# Substitutions in a minibinder against the MXAN-0049 immunity domain

A tryptophan marks this site on the Immunity MXAN-0049 protein domain-containing protein, among hydrophobic strand residues and loops rich in aromatic and basic side chains.

Target: MYCGRPIEATHLPTKIELSGPKRQIPDLYDAYALFISAKVKDVVESFEPDVHQFFPIEFVWEDGSHAADRFWFVPCNRLDTVDRAKTTFEFRNLWFLDGSKKELVFNRSQIGSHHVWIDKFIVMPTPAISEALKAALDAAGITGAHCQHFPETD

Starting 63-residue minibinder: EVEVIEDENGEVIARILRIDGKTYLIRRIIKNFFMAFYINEDGDQIQIAYLKREDDKIKVYPV

Folding the sequences together gives this model.
Amino acid sequence: MYCGRPIEATHLPTKIELSGPKRQIPDLYDAYALFISAKVKDVVESFEPDVHQFFPIEFVWEDGSHAADRFWFVPCNRLDTVDRAKTTFEFRNLWFLDGSKKELVFNRSQIGSHHVWIDKFIVMPTPAISEALKAALDAAGITGAHCQHFPETD
Amino acid sequence: EVEVIEDENGEVIARILRIDGKTYLIRRIIKNFFMAFYINEDGDQIQIAYLKREDDKIKVYPV
Repeated sequence: MYCGRPIEATHLPTKIELSGPKRQIPDLYDAYALFISAKVKDVVESFEPDVHQFFPIEFVWEDGSHAADRFWFVPCNRLDTVDRAKTTFEFRNLWFLDGSKKELVFNRSQIGSHHVWIDKFIVMPTPAISEALKAALDAAGITGAHCQHFPETD
Repeated sequence: EVEVIEDENGEVIARILRIDGKTYLIRRIIKNFFMAFYINEDGDQIQIAYLKREDDKIKVYPV
């Protein structure tokens, strides 16, 4: 999913059952994979048109009733964005991030002008976004955005 | 050899397998649904299959 490349979607689930009480589903639903609303998709497409994949999925409740329409979000920018000089994790052909007190630092010039990307060498990456895209999501009133800020250097 | 990656609740969310000098990543995507990747010499994660768990069996769908 978060390989930073287009995926083959033939066997991708088109329906997912949500457990628990019926509730409002946020625009950004993070459950090991990121599921986004059409509103989020439109904002992302406004920044990087025709770059990423979006596959429809229906969320349903345990009784089979409709909960929400969402998209599997597949970011298709694959970049080497970790600052090797400033990051305190040890590089072992990949970045194996753990719960240690080490720091992950991104390099601004290695990010360039990209707005959504997957780091090439992080083993279990989550999608990274630019500050400009974060601001646009906030301005659009997007619910469920839980972004961790990481240091950047030039 | 197998490495296991867990979330904050101790749930297994990925496995890294090293077989015959090659590295593979099996990542849990949602309940009972996984993706398998080959990690090449350049560190690229290349999708090779979907895995679905059905009735204590793992069904493999190559890409």

All complexes were modelled, so structures and binding outcomes alike are predictions rather than measurements. Each mutant was compared with the template, the best design up to that point. Substitutions always refer to the binder.

## Q45Y+Q47V

Q45Y+Q47V was a predicted loss for binding. Both glutamines of the fifth strand gave way to less polar side chains, but neither the starting design nor the mutant docked reliably, so no contact could explain the loss.

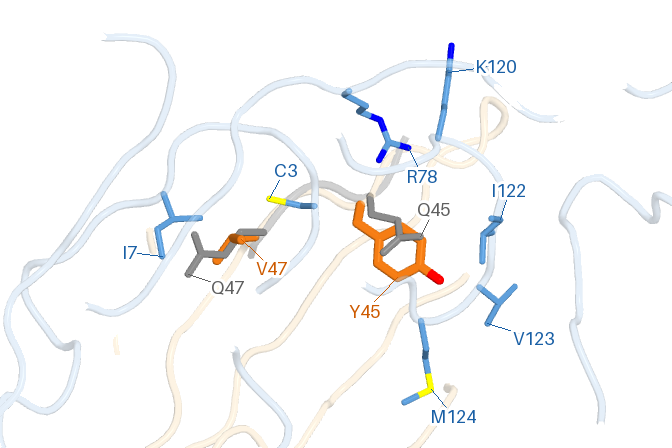
Q45Y+Q47V near target Cys3, Ile7 and Arg78, with old side chains gray, new ones orange and target residues blue. Each close-up shows one of several predicted models, with close polar atoms joined by dashes; the description keeps to bonds found in a majority of the models.

## E3M+Q45D

Grafting E3M+Q45D onto the template left its modelled grip about the same. Removing an acid from the first strand and adding one to the fifth still gave no well-defined complex.

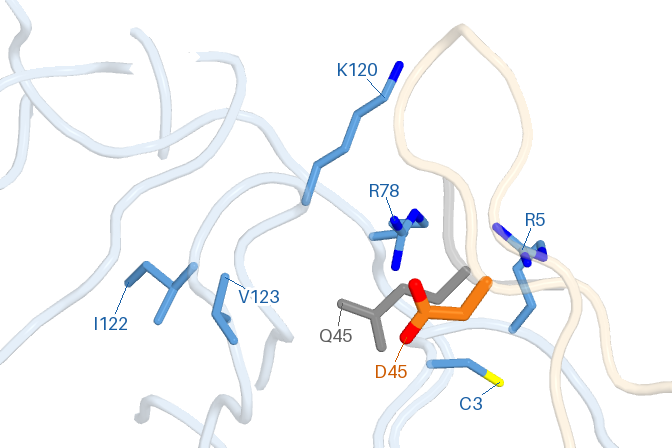
Q45D near target Cys3, Arg5, Arg78 and Lys120.

## I13L+R18Q

The I13L+R18Q mutant roughly kept the template's predicted binding strength. This time the model did settle, with Leu13 on the second strand against target Tyr32 and Gln18 making no consistent contact. That was not enough to displace the starting design.

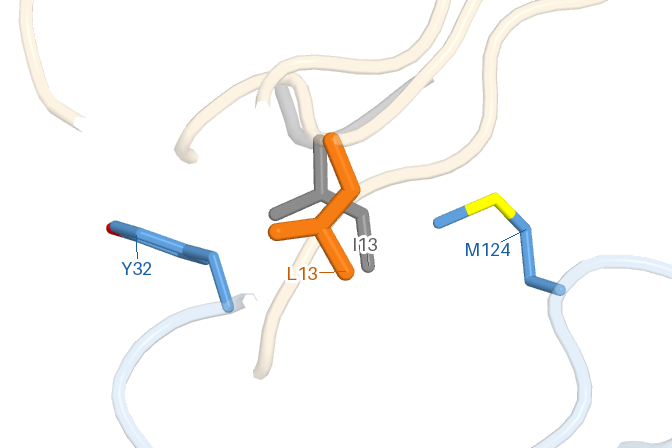
I13L beside target Tyr32 and Met124.

## I29T+I30F

The computed effect of I29T+I30F on affinity was detrimental. It put a small polar residue and an aromatic ring in place of adjacent third-strand isoleucines. With the docking uncertain, the cause stayed unknown.

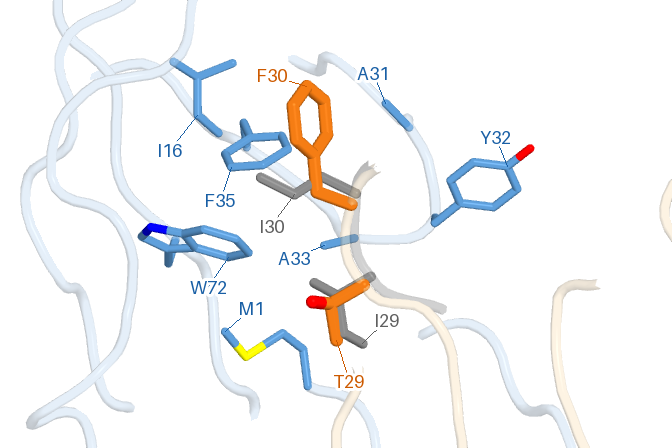
I29T+I30F near target Met1, Ile16, Phe35 and Trp72.

## I29T+Q47E

The I29T+Q47E form, with a new acid on the fifth strand, was predicted to perform worse than the template. Again there was no dependable complex. Both mutants carrying Thr29 had lost ground, hinting that the position preferred a hydrophobic residue, though neither isolated it.

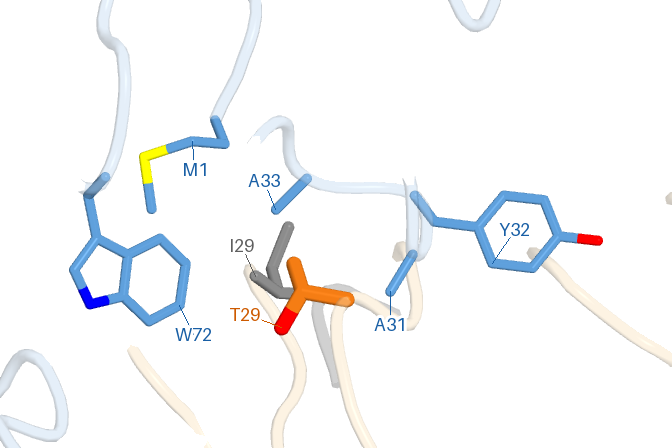
I29T near target Met1, Tyr32 and Trp72.

## E3M+R18N

With E3M+R18N, predicted affinity stayed about where it was. Neutralizing these charges on the first two strands left the binder's placement unresolved, and the starting design remained the template.

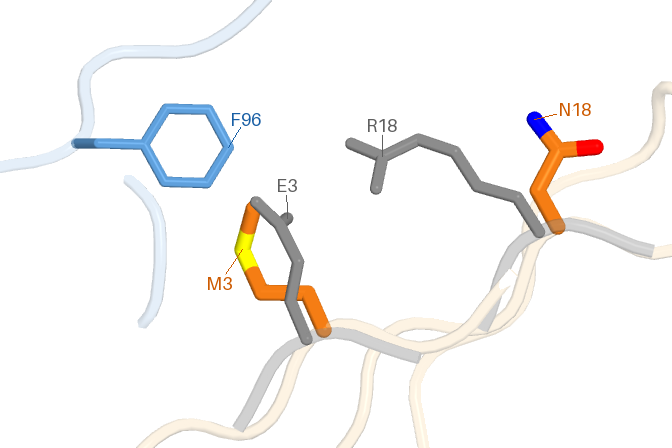
E3M+R18N, shown with target Phe96.

## G43N+Q45L

G43N+Q45L was a large predicted gain for binding. Where the template had no settled position, the fifth strand now lay against the target. Asn43 made a backbone hydrogen bond to target Arg78, hydrogen-bonded to the backbone of Lys120, and rested against Lys120 and Phe121. Leu45 covered target Cys3.

Asparagine offers an amide that glycine lacks, and leucine suits a nonpolar cysteine better than glutamine does. Either or both may have anchored the strand, and both were carried forward.

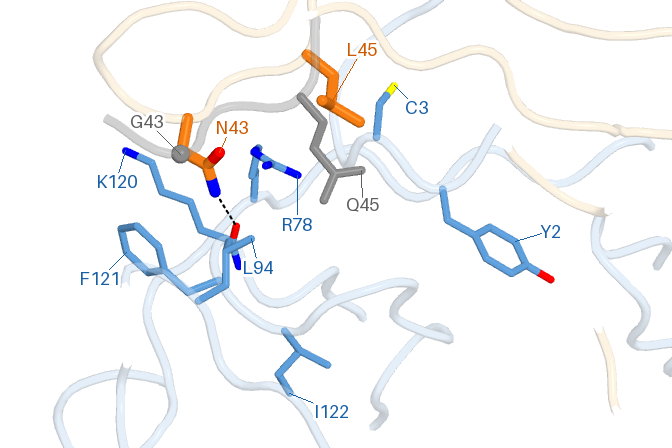
G43N+Q45L among target Cys3, Arg78, Lys120 and Phe121.

## M35I+D44E

Adding M35I+D44E improved the template's modelled grip. On the fourth strand, Met35 had touched target Met1 and Ile7, whereas Ile35 touched only Met1. Glu44 kept the salt bridges that Asp44 had made with target Arg5 and Arg78. Elsewhere, binder Arg27 gained a hydrogen bond to the backbone of target Pro125, and binder Phe37 reached Met1.

Glutamate's extra reach may have eased the fit to the arginines, or the branched isoleucine may have steadied its strand. The pair entered the template with their contributions unseparated.

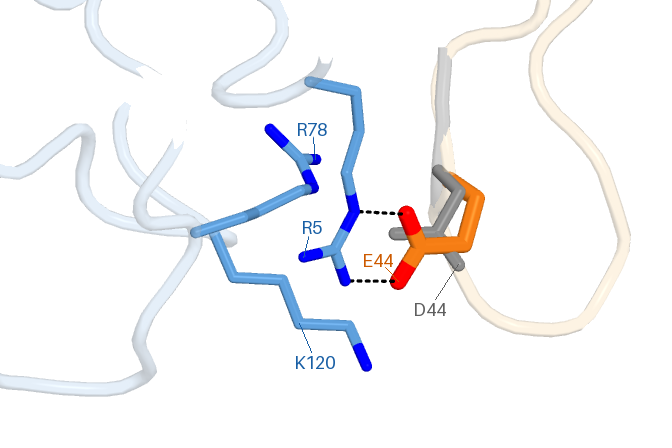
D44E beside target Arg5, Arg78 and Lys120.

## R27E+N43S

The R27E+N43S mutant lost predicted strength against the template. Arg27, on the third strand, had lain along target Tyr2 and Met124 while bonding to the Pro125 backbone. Glu27 gave these up for a hydrogen bond to the Met1 backbone. Ser43 kept the backbone bond to Arg78 and stayed against Phe121, also touching Lys120, but lost the bond to the Lys120 backbone. Binder Ile35 and Phe37 both came away from Met1.

The shorter side chains probably could not reach their old partners, and glutamate cannot donate a hydrogen bond as arginine does.

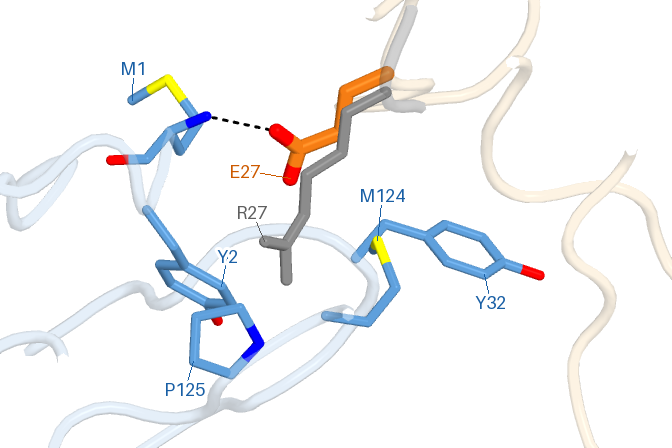
R27E near target Met1, Tyr2, Met124 and Pro125.

## I13R+I30L

The expected effect of I13R+I30L on affinity was beneficial. Ile13 had touched target Tyr32 and Met124, and Arg13 kept only Tyr32. Leu30 occupied the same hydrophobic patch as Ile30, formed by target Pro13, Ile16, Phe35 and Trp72. Binder Glu11 now hydrogen-bonded to Tyr32 and lay against it, and binder Lys31 joined it there.

Arginine pairs well with an aromatic ring and may have helped position Glu11, while leucine may have fitted the patch more comfortably. This mutant became the template.

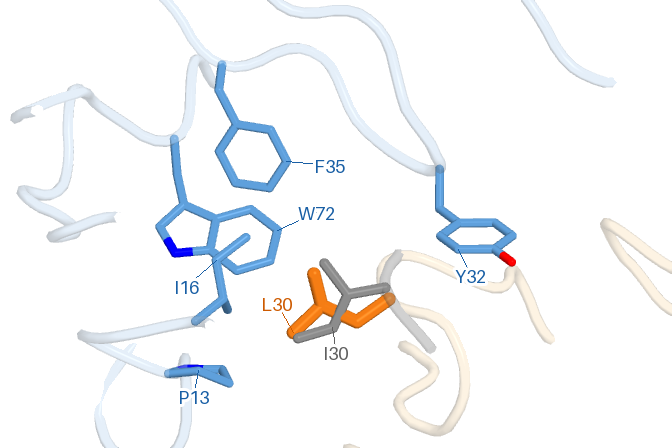
I30L against target Pro13, Ile16, Phe35 and Trp72.

## L30I+I35N

The L30I+I35N form was predicted to perform far worse than the template. Leu30 had filled the Trp72 patch and Ile35 had rested on target Met1 and Ile7, but the mutant no longer docked in any definite way. Earlier templates had docked with Ile30, so suspicion fell more on Asn35, a polar amide facing hydrophobic partners.

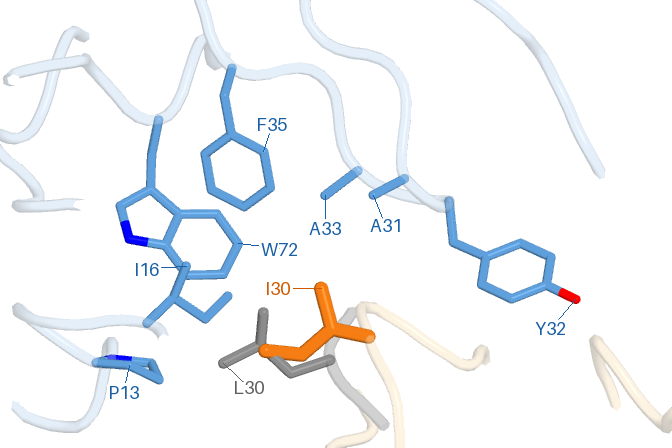
L30I near target Pro13, Ile16, Phe35 and Trp72.

## R13F+L30I

With R13F+L30I, computed affinity fell sharply. Phe13 kept Arg13's contact with target Tyr32 and added Met124, while Ile30 had the same neighbors as Leu30. Binder Glu11 stopped resting on Tyr32, and binder Ala14 and Arg27 lost Met124. In exchange, Arg27 bonded to the Tyr32 backbone and Asn43 touched target Lys120.

The rigid ring may have crowded its neighbors off Met124, but the contacts did not fully explain so large a drop.

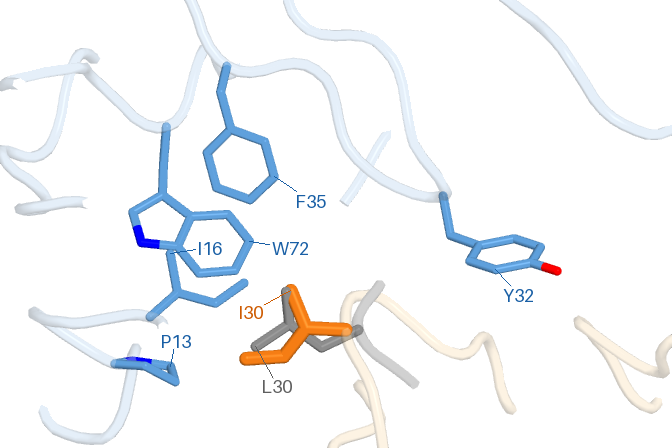
L30I with target Pro13, Ile16, Tyr32, Phe35 and Trp72.

## A36I+A49G

A36I+A49G was essentially binding-neutral in the predictions. These positions, on the fourth and fifth strands, had no lasting contact with the target before or after, which probably explains the tolerance. Binder Lys31 slipped off target Tyr32 without evident cost, and the template stood.

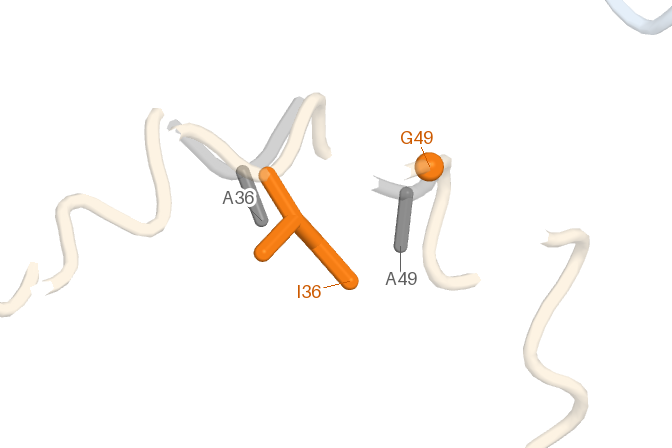
A36I+A49G, with no target residue close enough to draw.

## A49G+Y61L

Introducing A49G+Y61L left the modelled grip about unchanged. Position 49 again stayed clear of the target, and on the sixth strand Leu61 lay against target His11 as Tyr61 had. That contact apparently did not require an aromatic ring. Neither substitution was kept.

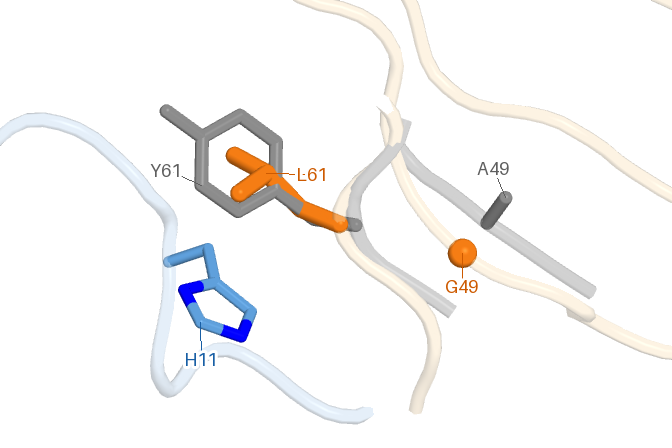
A49G+Y61L, shown with target His11.

## E11K+L30I

The E11K+L30I mutant bound more weakly than the template in the predictions. Glu11, in a loop, had hydrogen-bonded to target Tyr32, whereas Lys11 only grazed it, and binder Lys31 lost that tyrosine too. Lysine cannot accept a hydrogen bond as a carboxylate can, a plausible cause.

Ile30 again kept Leu30's neighbors. Still, every return to isoleucine had accompanied a loss, suggesting a preference for leucine, although L30I was never tested alone.

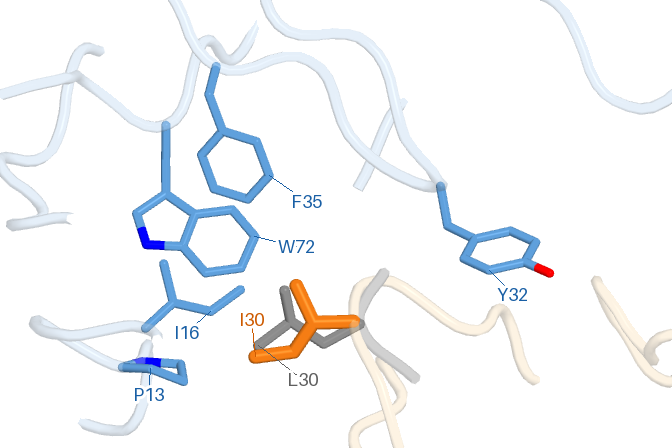
L30I in the patch of target Pro13, Ile16, Phe35 and Trp72.

## E3L+L30F

The predicted effect of E3L+L30F on affinity was detrimental. Glu3 had only brushed target Phe96, and Leu3 found no regular partner. Phe30 kept target Ile16 and Phe35 but lost Leu30's contacts with Pro13 and Trp72, while binder Glu11 and Lys31 both left Tyr32. The ring was probably too bulky to sit as leucine had, though E3L could have contributed.

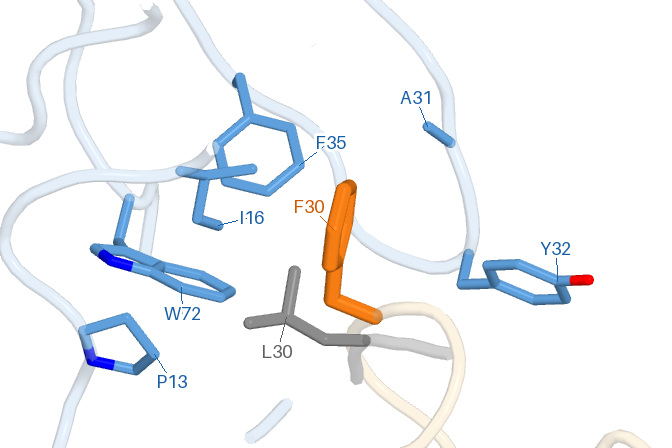
L30F near target Pro13, Ile16, Phe35 and Trp72.

## The final design

The best design carried I13R+I30L+M35I+G43N+D44E+Q45L. It was predicted to bind far better than the start, through a confidently modelled interface.

Final sequence: EVEVIEDENGEVRARILRIDGKTYLIRRILKNFFIAFYINEDNELIQIAYLKREDDKIKVYPV

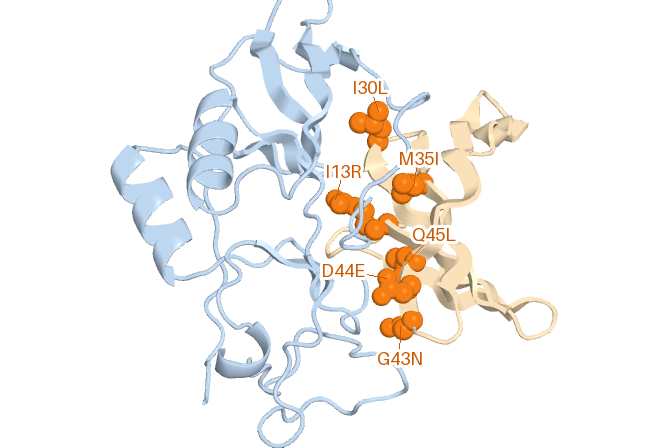
The final complex, with the target pale blue, the binder pale orange and side chains that differ from the start as orange spheres.

## What this target wants

Because substitutions came in pairs, preferences at single positions remain inferences. The predictions favored a fifth strand with asparagine at 43 bonding to target Arg78 and Lys120, an acid at 44 between Arg5 and Arg78, and leucine at 45 over Cys3. Binder Gln47 and Tyr50 extended this edge by bonding to the target's Glu8 backbone.

They also favored aliphatic side chains in the center: leucine at 30 in the Trp72 patch, isoleucine at 29 against Met1 and Trp72, and isoleucine at 35 against Met1 and Ile7. On the flank, binder Glu11 and Arg13 engaged target Tyr32, while binder Arg27 reached Met124 and the Pro125 backbone.

The models argued against polar residues at 29 and 35, phenylalanine at 13 or 30, a return to isoleucine at 30, serine at 43, and charge reversal at 11 or 27. Positions 18, 36, 49 and 61 appeared tolerant of the substitutions tried.